# Side-chain swaps in a minibinder against a bacterial DNA repair methyltransferase

The site's only tryptophan sat on a helix, one turn from an arginine. It belonged to the target, a bacterial methylated-DNA--[protein]-cysteine S-methyltransferase, which was paired with a 64-residue minibinder. All structures and binding outcomes here were computed predictions, and none was measured in an experiment.

Target sequence: MQTGDHPLLDQLAGELQAYFNGDLQQFTVPLDTPGTDWQQRVWSELVKIPFGQTTSYGELATRLGNPGGSRAVGLANGRNRVSIVIPCHRVIASDGTLHGYGGGIERKRWLLDHEQTHSSSGLFAGA

Starting binder sequence: MPTKEFMKLLQELFEDVKEARKKGIPAREVLKKMERKVEEKKGDENYPILEEILEQFRFIHENN

Predicted complex (target, then binder):
């Protein structure tokens, strides 16, 4: 029996429960997400996107020093196996379309709607 | 916006994690039970997000 596994799973469960209740906007569960240097750089930038906000693939590529690399961002975004904790759903096309979410557009729309509903700016802006 | 049904499903799923901590059940067995519960919801409108949640538990367990 490996007791160390319980604390991380218990923390994840508690934080996900709070996230879906609208009571948590930033995860603290430790992340060890193996991947290429590029993937890890993309994922690191994803965690900086605030709850209830979005950015575009192109804007993210520019921040990463790779202007024109929108497709490469999208590919790394789709390889994220910890999607809610690393918020890959917060990256959308510049025209507002949700294309490119690895888990399906329905899940991405669901998560974005949830965050908009529980965002303080969304509450007062009629979200 | 999470529905009462979705929040109930989440609570049931996470009870297994809390119970396992109290009982010393190995994390791999907890994950198997979670997998069975999520599989039972195949076809449900919430299945895609439940599967996404389960994958996060699997990945964190495998790599942390």
């Amino acid at each position: 029996m490996q007791t160390g596994d319980h604390p991380l799973l218990d923390q994840l469960a508690g934080e996900l429960q709070a996230y879906f209740n609208g009571d948590l906007q930033q995860f603290t569960v430790p992340l060890d997400t193996p991947g290429t240097d590029w993937q890890q750089r993309v994922w690191s930038e994803l965690v900086k996107i605030p709850f209830g906000q979005t950015t575009s693939y192109g804007e993210l590529a520019t921040r990463l020093g790779n202007p024109g690399g929108s497709r490469a961002v999208g590919l790394a975004n789709g390889r994220n196996r910890v999607s809610i904790v690393i918020p890959c759903h917060r990256v959308i096309a510049s025209d507002g379309t949700l294309h490119g979410y690895g888990g399906g557009i329905e899940r991405k729309r669901w998560l974005l709607d949830h965050e908009q509903t529980h965002s303080s700016s969304g509450l007062f802006a009629g979200a | 916006m999470p529905t009462k049904e979705f929040m109930k499903l989440l609570q049931e799923l996470f009870e297994d994690v809390k119970e396992a901590r109290k009982k010393g059940i190995p994390a791999r067995e907890v994950l198997k039970k979670m997998e069975r519960k999520v599989e039972e919801k195949k076809g449900d409108e919430n299945y895609p997000i439940l599967e996404e949640i389960l994958e996060q538990f699997r990945f964190i367990h495998e790599n942390n």

At the start, binder helix 1 lay along the target helix running through L9, D10, A13, L16 and F20. Binder helix 3 touched that helix too, and reached target R107 and the loops around T33 and V82. Each candidate carried one or two swaps in the binder and was compared with the template, meaning the best design up to that point.

1. F14R replaced a helix 1 phenylalanine that rested against target A13, L16 and Q17. The predicted effect on binding was favorable, and this candidate became the template. The arginine formed a salt bridge with target D10 and lay against A13 and G14, while binder Q11 gained a hydrogen bond to target Q17. A polar side chain able to reach the aspartate probably suited this spot better than a ring.

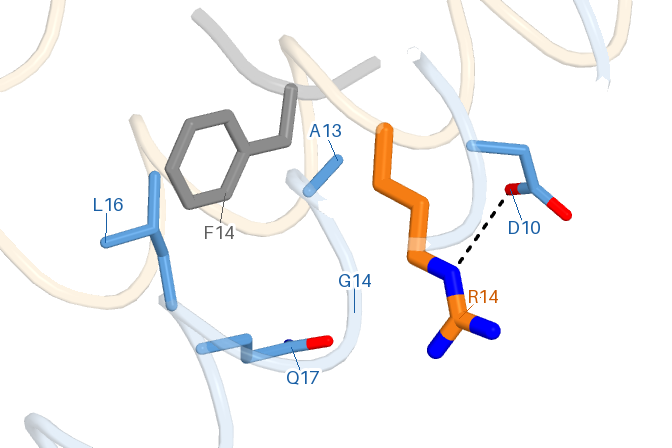
F14R, with the old side chain gray, the new one orange, and target D10, A13, G14, L16 and Q17 blue. Only one of the repeated predictions is pictured each time, with dashes for its possible hydrogen bonds; the text goes by what most predictions agree on, which may be fewer bonds.

2. F57W enlarged a helix 3 ring that sat against target L9, L12, A13 and L16. The swap was predicted to be highly detrimental to binding, and the template was kept. The tryptophan no longer reached L16, and binder E62 lost its salt bridge with target R81. The larger ring probably could not settle into this hydrophobic patch.

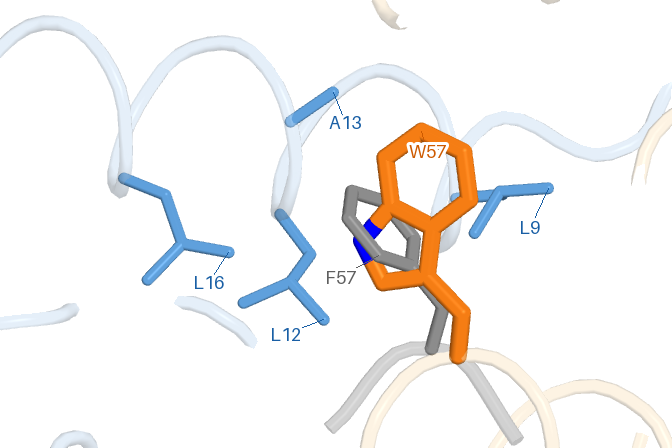
F57W beside target L9, L12, A13 and L16.

3. E52L removed a helix 3 glutamate that hydrogen-bonded to target S83 and Y101, touched I84 and paired with R107. The binder was predicted to bind more readily, and the swap was carried forward. The leucine lay against target I84 and R107, binder E55 took over the salt bridge to R107, and binder Q56 gained a hydrogen bond to the backbone of target S83. A hydrophobic side chain seemed to fit better here, with a neighbor handling the charge.

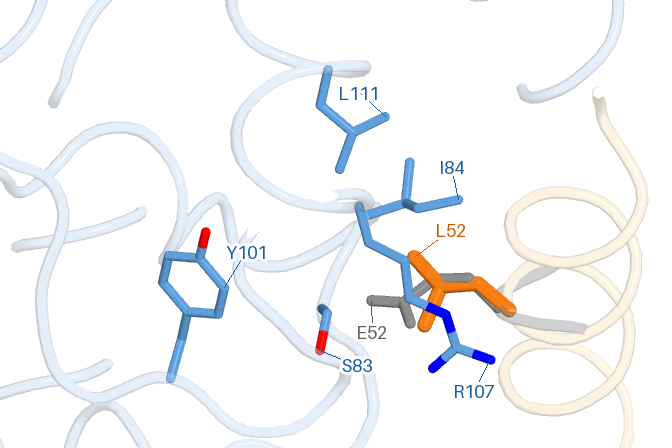
E52L among target S83, I84, Y101, R107 and L111.

4. F6L changed a helix 1 residue that touched target F20. Predicted binding became neither stronger nor weaker, so the template stood. The leucine kept that contact and added target W110, which suggested that a ring was not essential here.

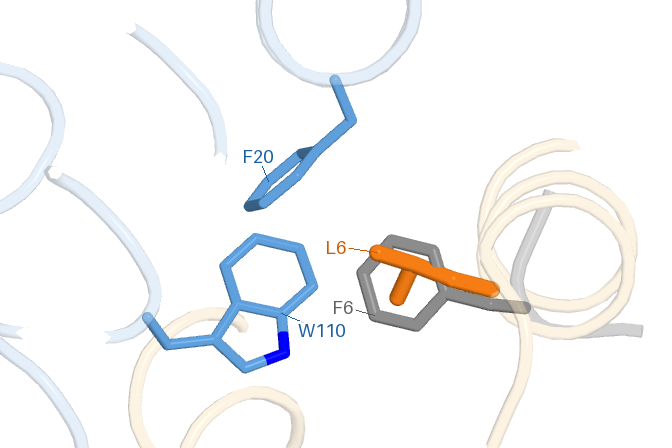
F6L with target F20 and W110.

5. Q56N+F59M altered helix 3, where Q56 touched target V82 and I84 and hydrogen-bonded to the backbone of S83 and I84, and binder F59 lay against target T33, R81 and V82. Modelled affinity stayed about level with the template, and neither swap was kept. The asparagine retained the S83 bond and touched target L31 and V82, while the methionine kept the ring's partners. These loops appeared to accept similar chemistry in another shape.

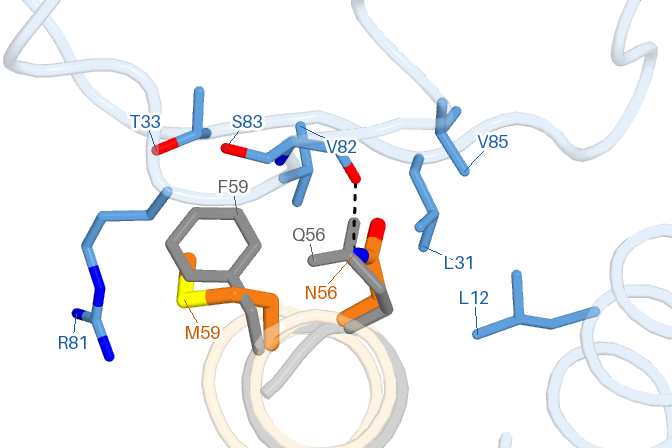
Q56N+F59M with target L12, L31, T33, R81, V82, S83 and V85.

6. F59S removed the same ring from target T33, R81 and V82. Against the template, it was predicted to leave binding essentially unchanged and was not adopted. The serine only grazed the loops, while binder N63 gained a hydrogen bond to the backbone of target D32. Either the ring contributed little or the new contacts made up for it.

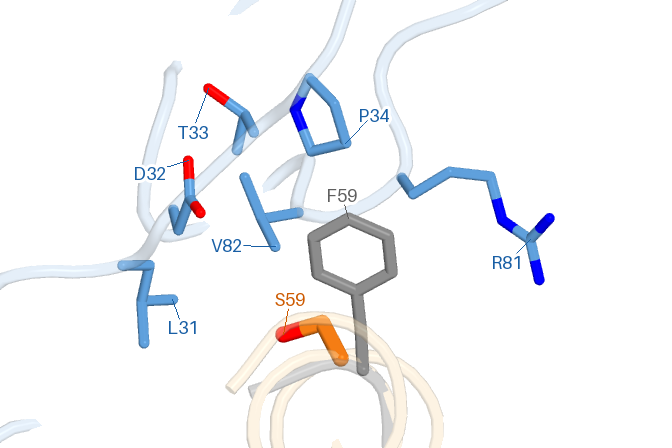
F59S near target L31, D32, T33, P34, R81 and V82.

7. P2R replaced a proline in the binder's N-terminal loop that touched target F20 and W110. The computed effect on binding was negligible, and the template was retained. The arginine found no lasting partner, but binder F6 picked up target W110, possibly offsetting the loss.

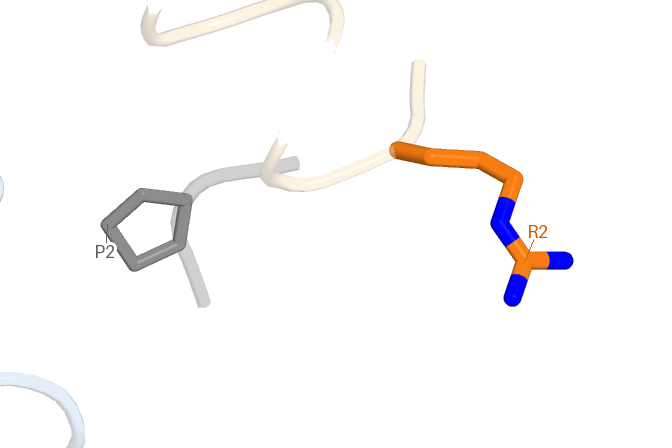
P2R, with the old binder laid onto the new pose and no target residue close enough to draw.

8. R21I changed a helix 1 arginine that lay against target H6 and P7 and formed a salt bridge with D10. The swap was predicted to be neutral for binding and was set aside. The isoleucine touched only H6. The salt bridge seemed dispensable, perhaps because binder R14 also engaged target D10.

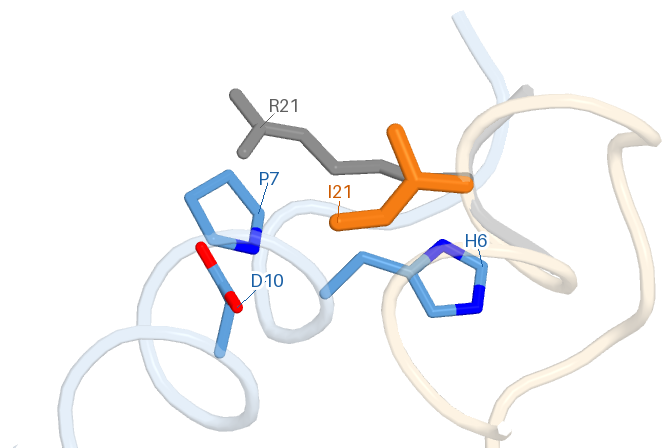
R21I beside target H6, P7 and D10.

9. A20Q+I53E changed a helix 1 alanine that grazed target H6 and a helix 3 isoleucine that rested on target F20. The binder was predicted to bind far less readily, and both swaps were dropped. The glutamine made no stable contact, the glutamate paired with target R107, and binder L10 lost its contact with target F20. Putting a charge into the hydrophobic cluster around F20 was the likelier cause, although neither swap was tried alone.

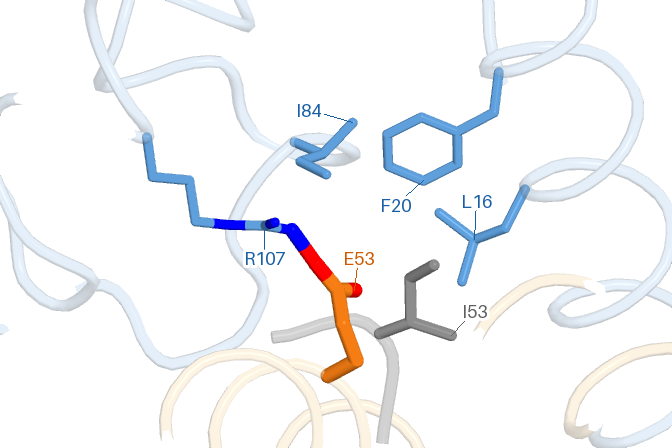
I53E with target L16, F20, I84 and R107.

10. M1S+P48F replaced the first residue, which touched target T117, and a helix 3 proline whose backbone hydrogen-bonded to target R107. Predicted binding became stronger, and the pair entered the template. The phenylalanine kept the backbone bond and lay against target E106, R107 and W110, whereas the serine only brushed W110. A ring covering the tryptophan and the arginine's long side chain plausibly explained the gain, but the two swaps were not separated.

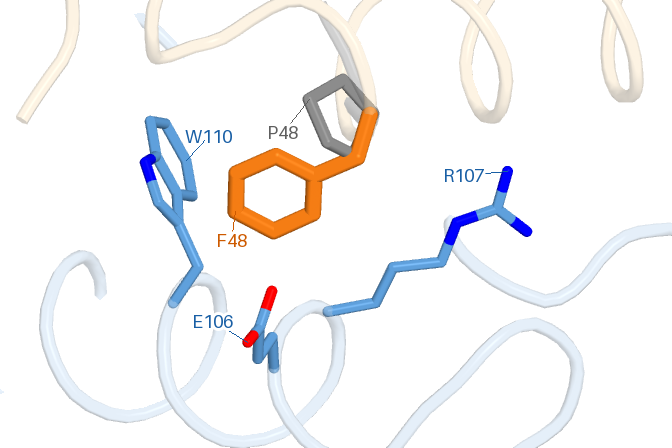
P48F beside target E106, R107 and W110.

11. F6L+F57V replaced the helix 1 ring on target F20 and the helix 3 ring on target L12, A13 and L16. Modelled affinity sank below that of the template, which stayed in place. The leucine touched target F20 and W110, but the valine reached only L12. Since F6L alone had been neutral on an earlier template, the loss probably came from valine underfilling the patch.

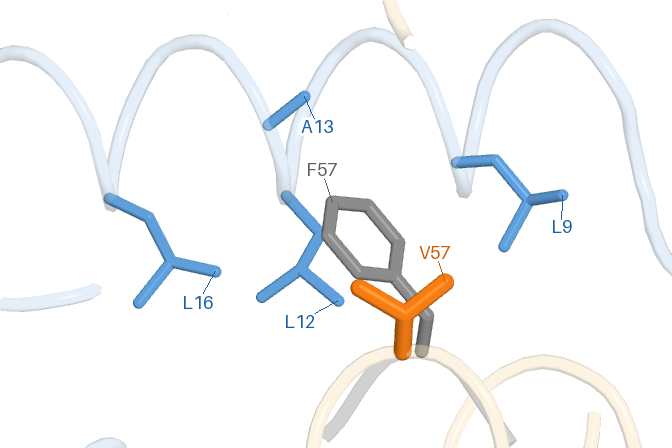
F57V with target L9, L12, A13 and L16.

12. I25T changed a binder loop residue whose backbone hydrogen-bonded to target H6. It was predicted to leave the binder no better or poorer, and it was not kept. The threonine made the same bond, as might be expected of a main-chain interaction.

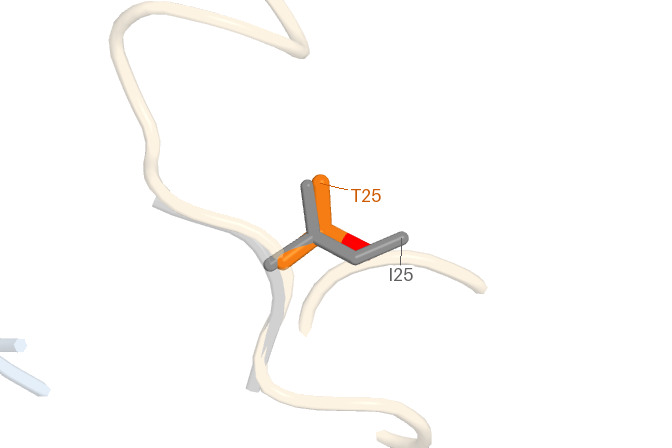
I25T, with no target residue close enough to draw.

13. M7F+V17L altered helix 1, where the methionine touched target F20 and N21 and the valine touched target L9 and D10. The predicted effect on binding was roughly nil, leaving the template as it was. The phenylalanine instead met target Q17, with a hydrogen bond from its own backbone, and the leucine added target H6. Binder P2 lost contacts while F6 and L10 gained some, so the changes may have balanced.

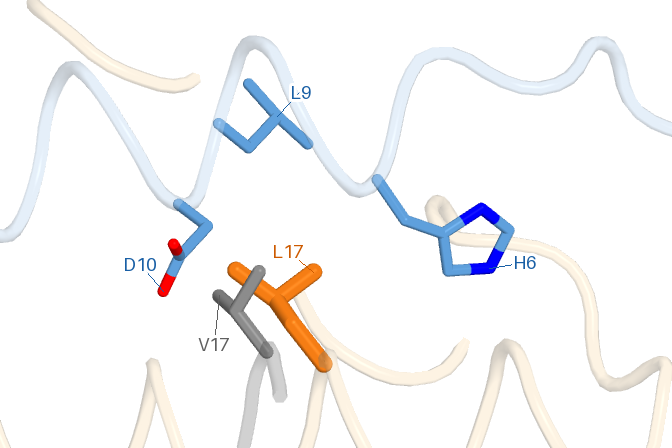
V17L beside target H6, L9 and D10.

14. F57R put an arginine in place of the ring on target L12, A13 and L16. The swap was predicted to be severely detrimental to binding and was discarded. The arginine only skimmed target L9 and L12, the binder shifted on the target, and binder P2 and L10 came away from target F20. The hydrophobic patch probably offered nothing to compensate for burying a charge.

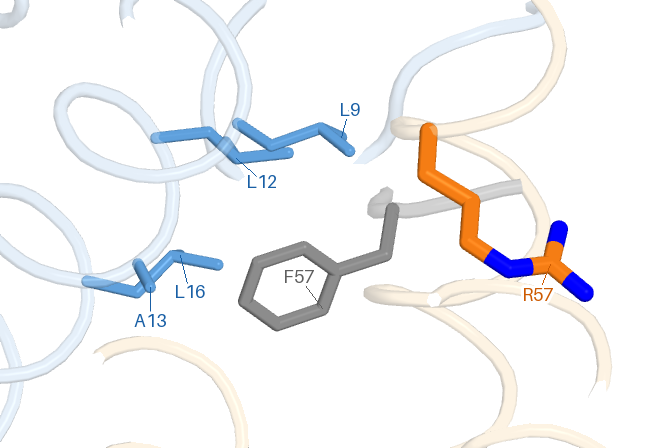
F57R with target L9, L12, A13 and L16.

15. P2A+R14Q replaced the proline on target F20, W110 and H114, and the arginine that paired with target D10 and touched A13 and G14. The binder was expected to bind much as before, so neither swap was retained. The alanine only brushed W110, while the glutamine hydrogen-bonded to target D10 and Q17 and still touched A13. This suggested that neutral hydrogen bonds could stand in for the salt bridge at position 14.

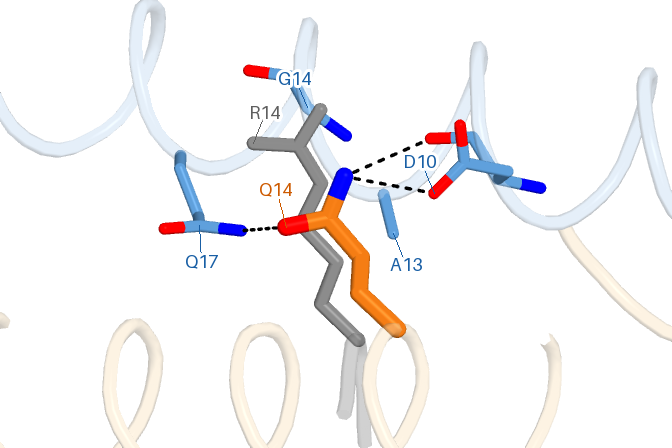
R14Q among target D10, A13, G14 and Q17.

16. M7L+L52W changed the helix 1 methionine on target F20 and N21 and the helix 3 leucine on target I84 and R107. Predicted binding became weaker, and the template stood. Binder L7 kept the methionine's partners and W52 added target S83 and L111, but binder Q56 lost its hydrogen bond to the backbone of target I84. The bulky tryptophan may have crowded that loop, though its effect was not isolated.

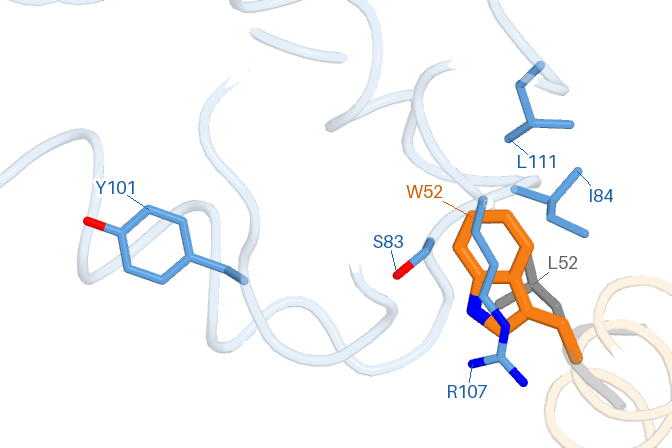
L52W among target S83, I84, Y101, R107 and L111.

17. Q11E changed a helix 1 glutamine that hydrogen-bonded to target Q17. Computed affinity stayed about level with the template, and the swap was left out. The glutamate made only slight contact with Q17, while binder R14 gained a hydrogen bond to the backbone of target D10. The lost bond was probably minor or readily replaced.

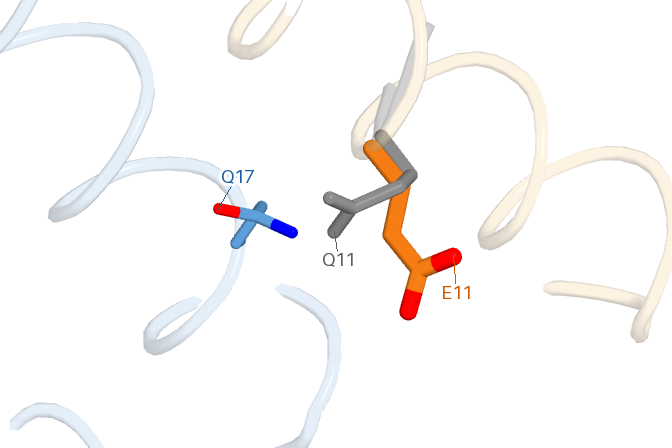
Q11E beside target Q17.

18. A20D+A27E replaced a helix 1 alanine that grazed target H6 and a helix 2 alanine that touched target D5. The pair was predicted to leave binding about unchanged and was not taken up. The aspartate had no consistent partner, and the glutamate lay against target H6 and L9. Both charges were probably tolerated because they could stay in water at the edge of the interface.

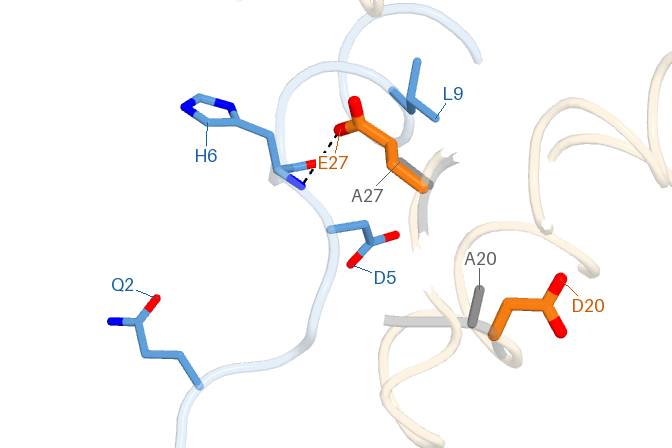
A20D+A27E with target Q2, D5, H6 and L9.

19. H61Y replaced a helix 3 histidine that hydrogen-bonded to target D5. The predicted effect on binding was negligible, and the template was kept. The tyrosine only brushed target D5 and L9, which suggested that the hydrogen bond had contributed little.

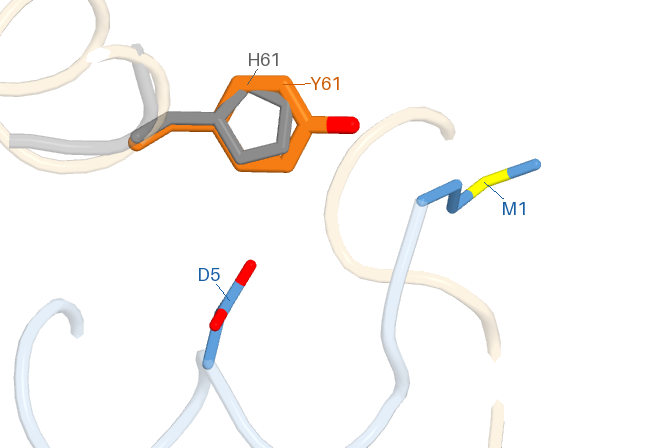
H61Y near target M1 and D5.

The best design overall was candidate 10, carrying M1S+F14R+P48F+E52L. It was predicted to bind far better than the starting design, and its interface was modelled with confidence.

Final binder sequence: SPTKEFMKLLQELREDVKEARKKGIPAREVLKKMERKVEEKKGDENYFILELILEQFRFIHENN

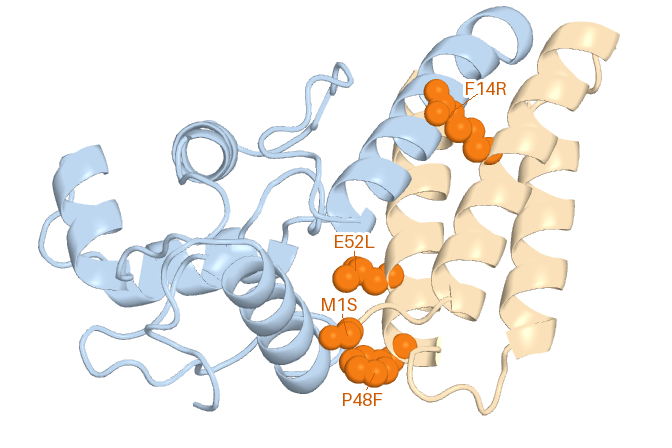
The whole final complex, with the target pale blue, the binder pale orange and the side chains that differ from the start as orange spheres.

The predictions favored a closely fitted hydrophobic face on binder helix 3. Position 57 did best with phenylalanine against target L12, A13 and L16, since larger, smaller and charged replacements all appeared in poorer candidates. Leucine was preferred at position 52, beside target I84 and R107. On the evidence of paired swaps, position 53 was best left hydrophobic against target F20, and position 48 suited an aromatic ring against target R107 and W110. On helix 1, position 14 favored a polar side chain reaching target D10, with arginine and apparently glutamine both serving.

Binder positions 2, 6, 11, 21, 25, 59 and 61 tolerated the swaps tried there alone without a predicted gain. The changes to avoid, as modelled, were a charge at 57 and probably at 53, a change of size at 57, and probably extra bulk at 52. Added contacts or a new salt bridge did not rescue candidates that disturbed this hydrophobic face.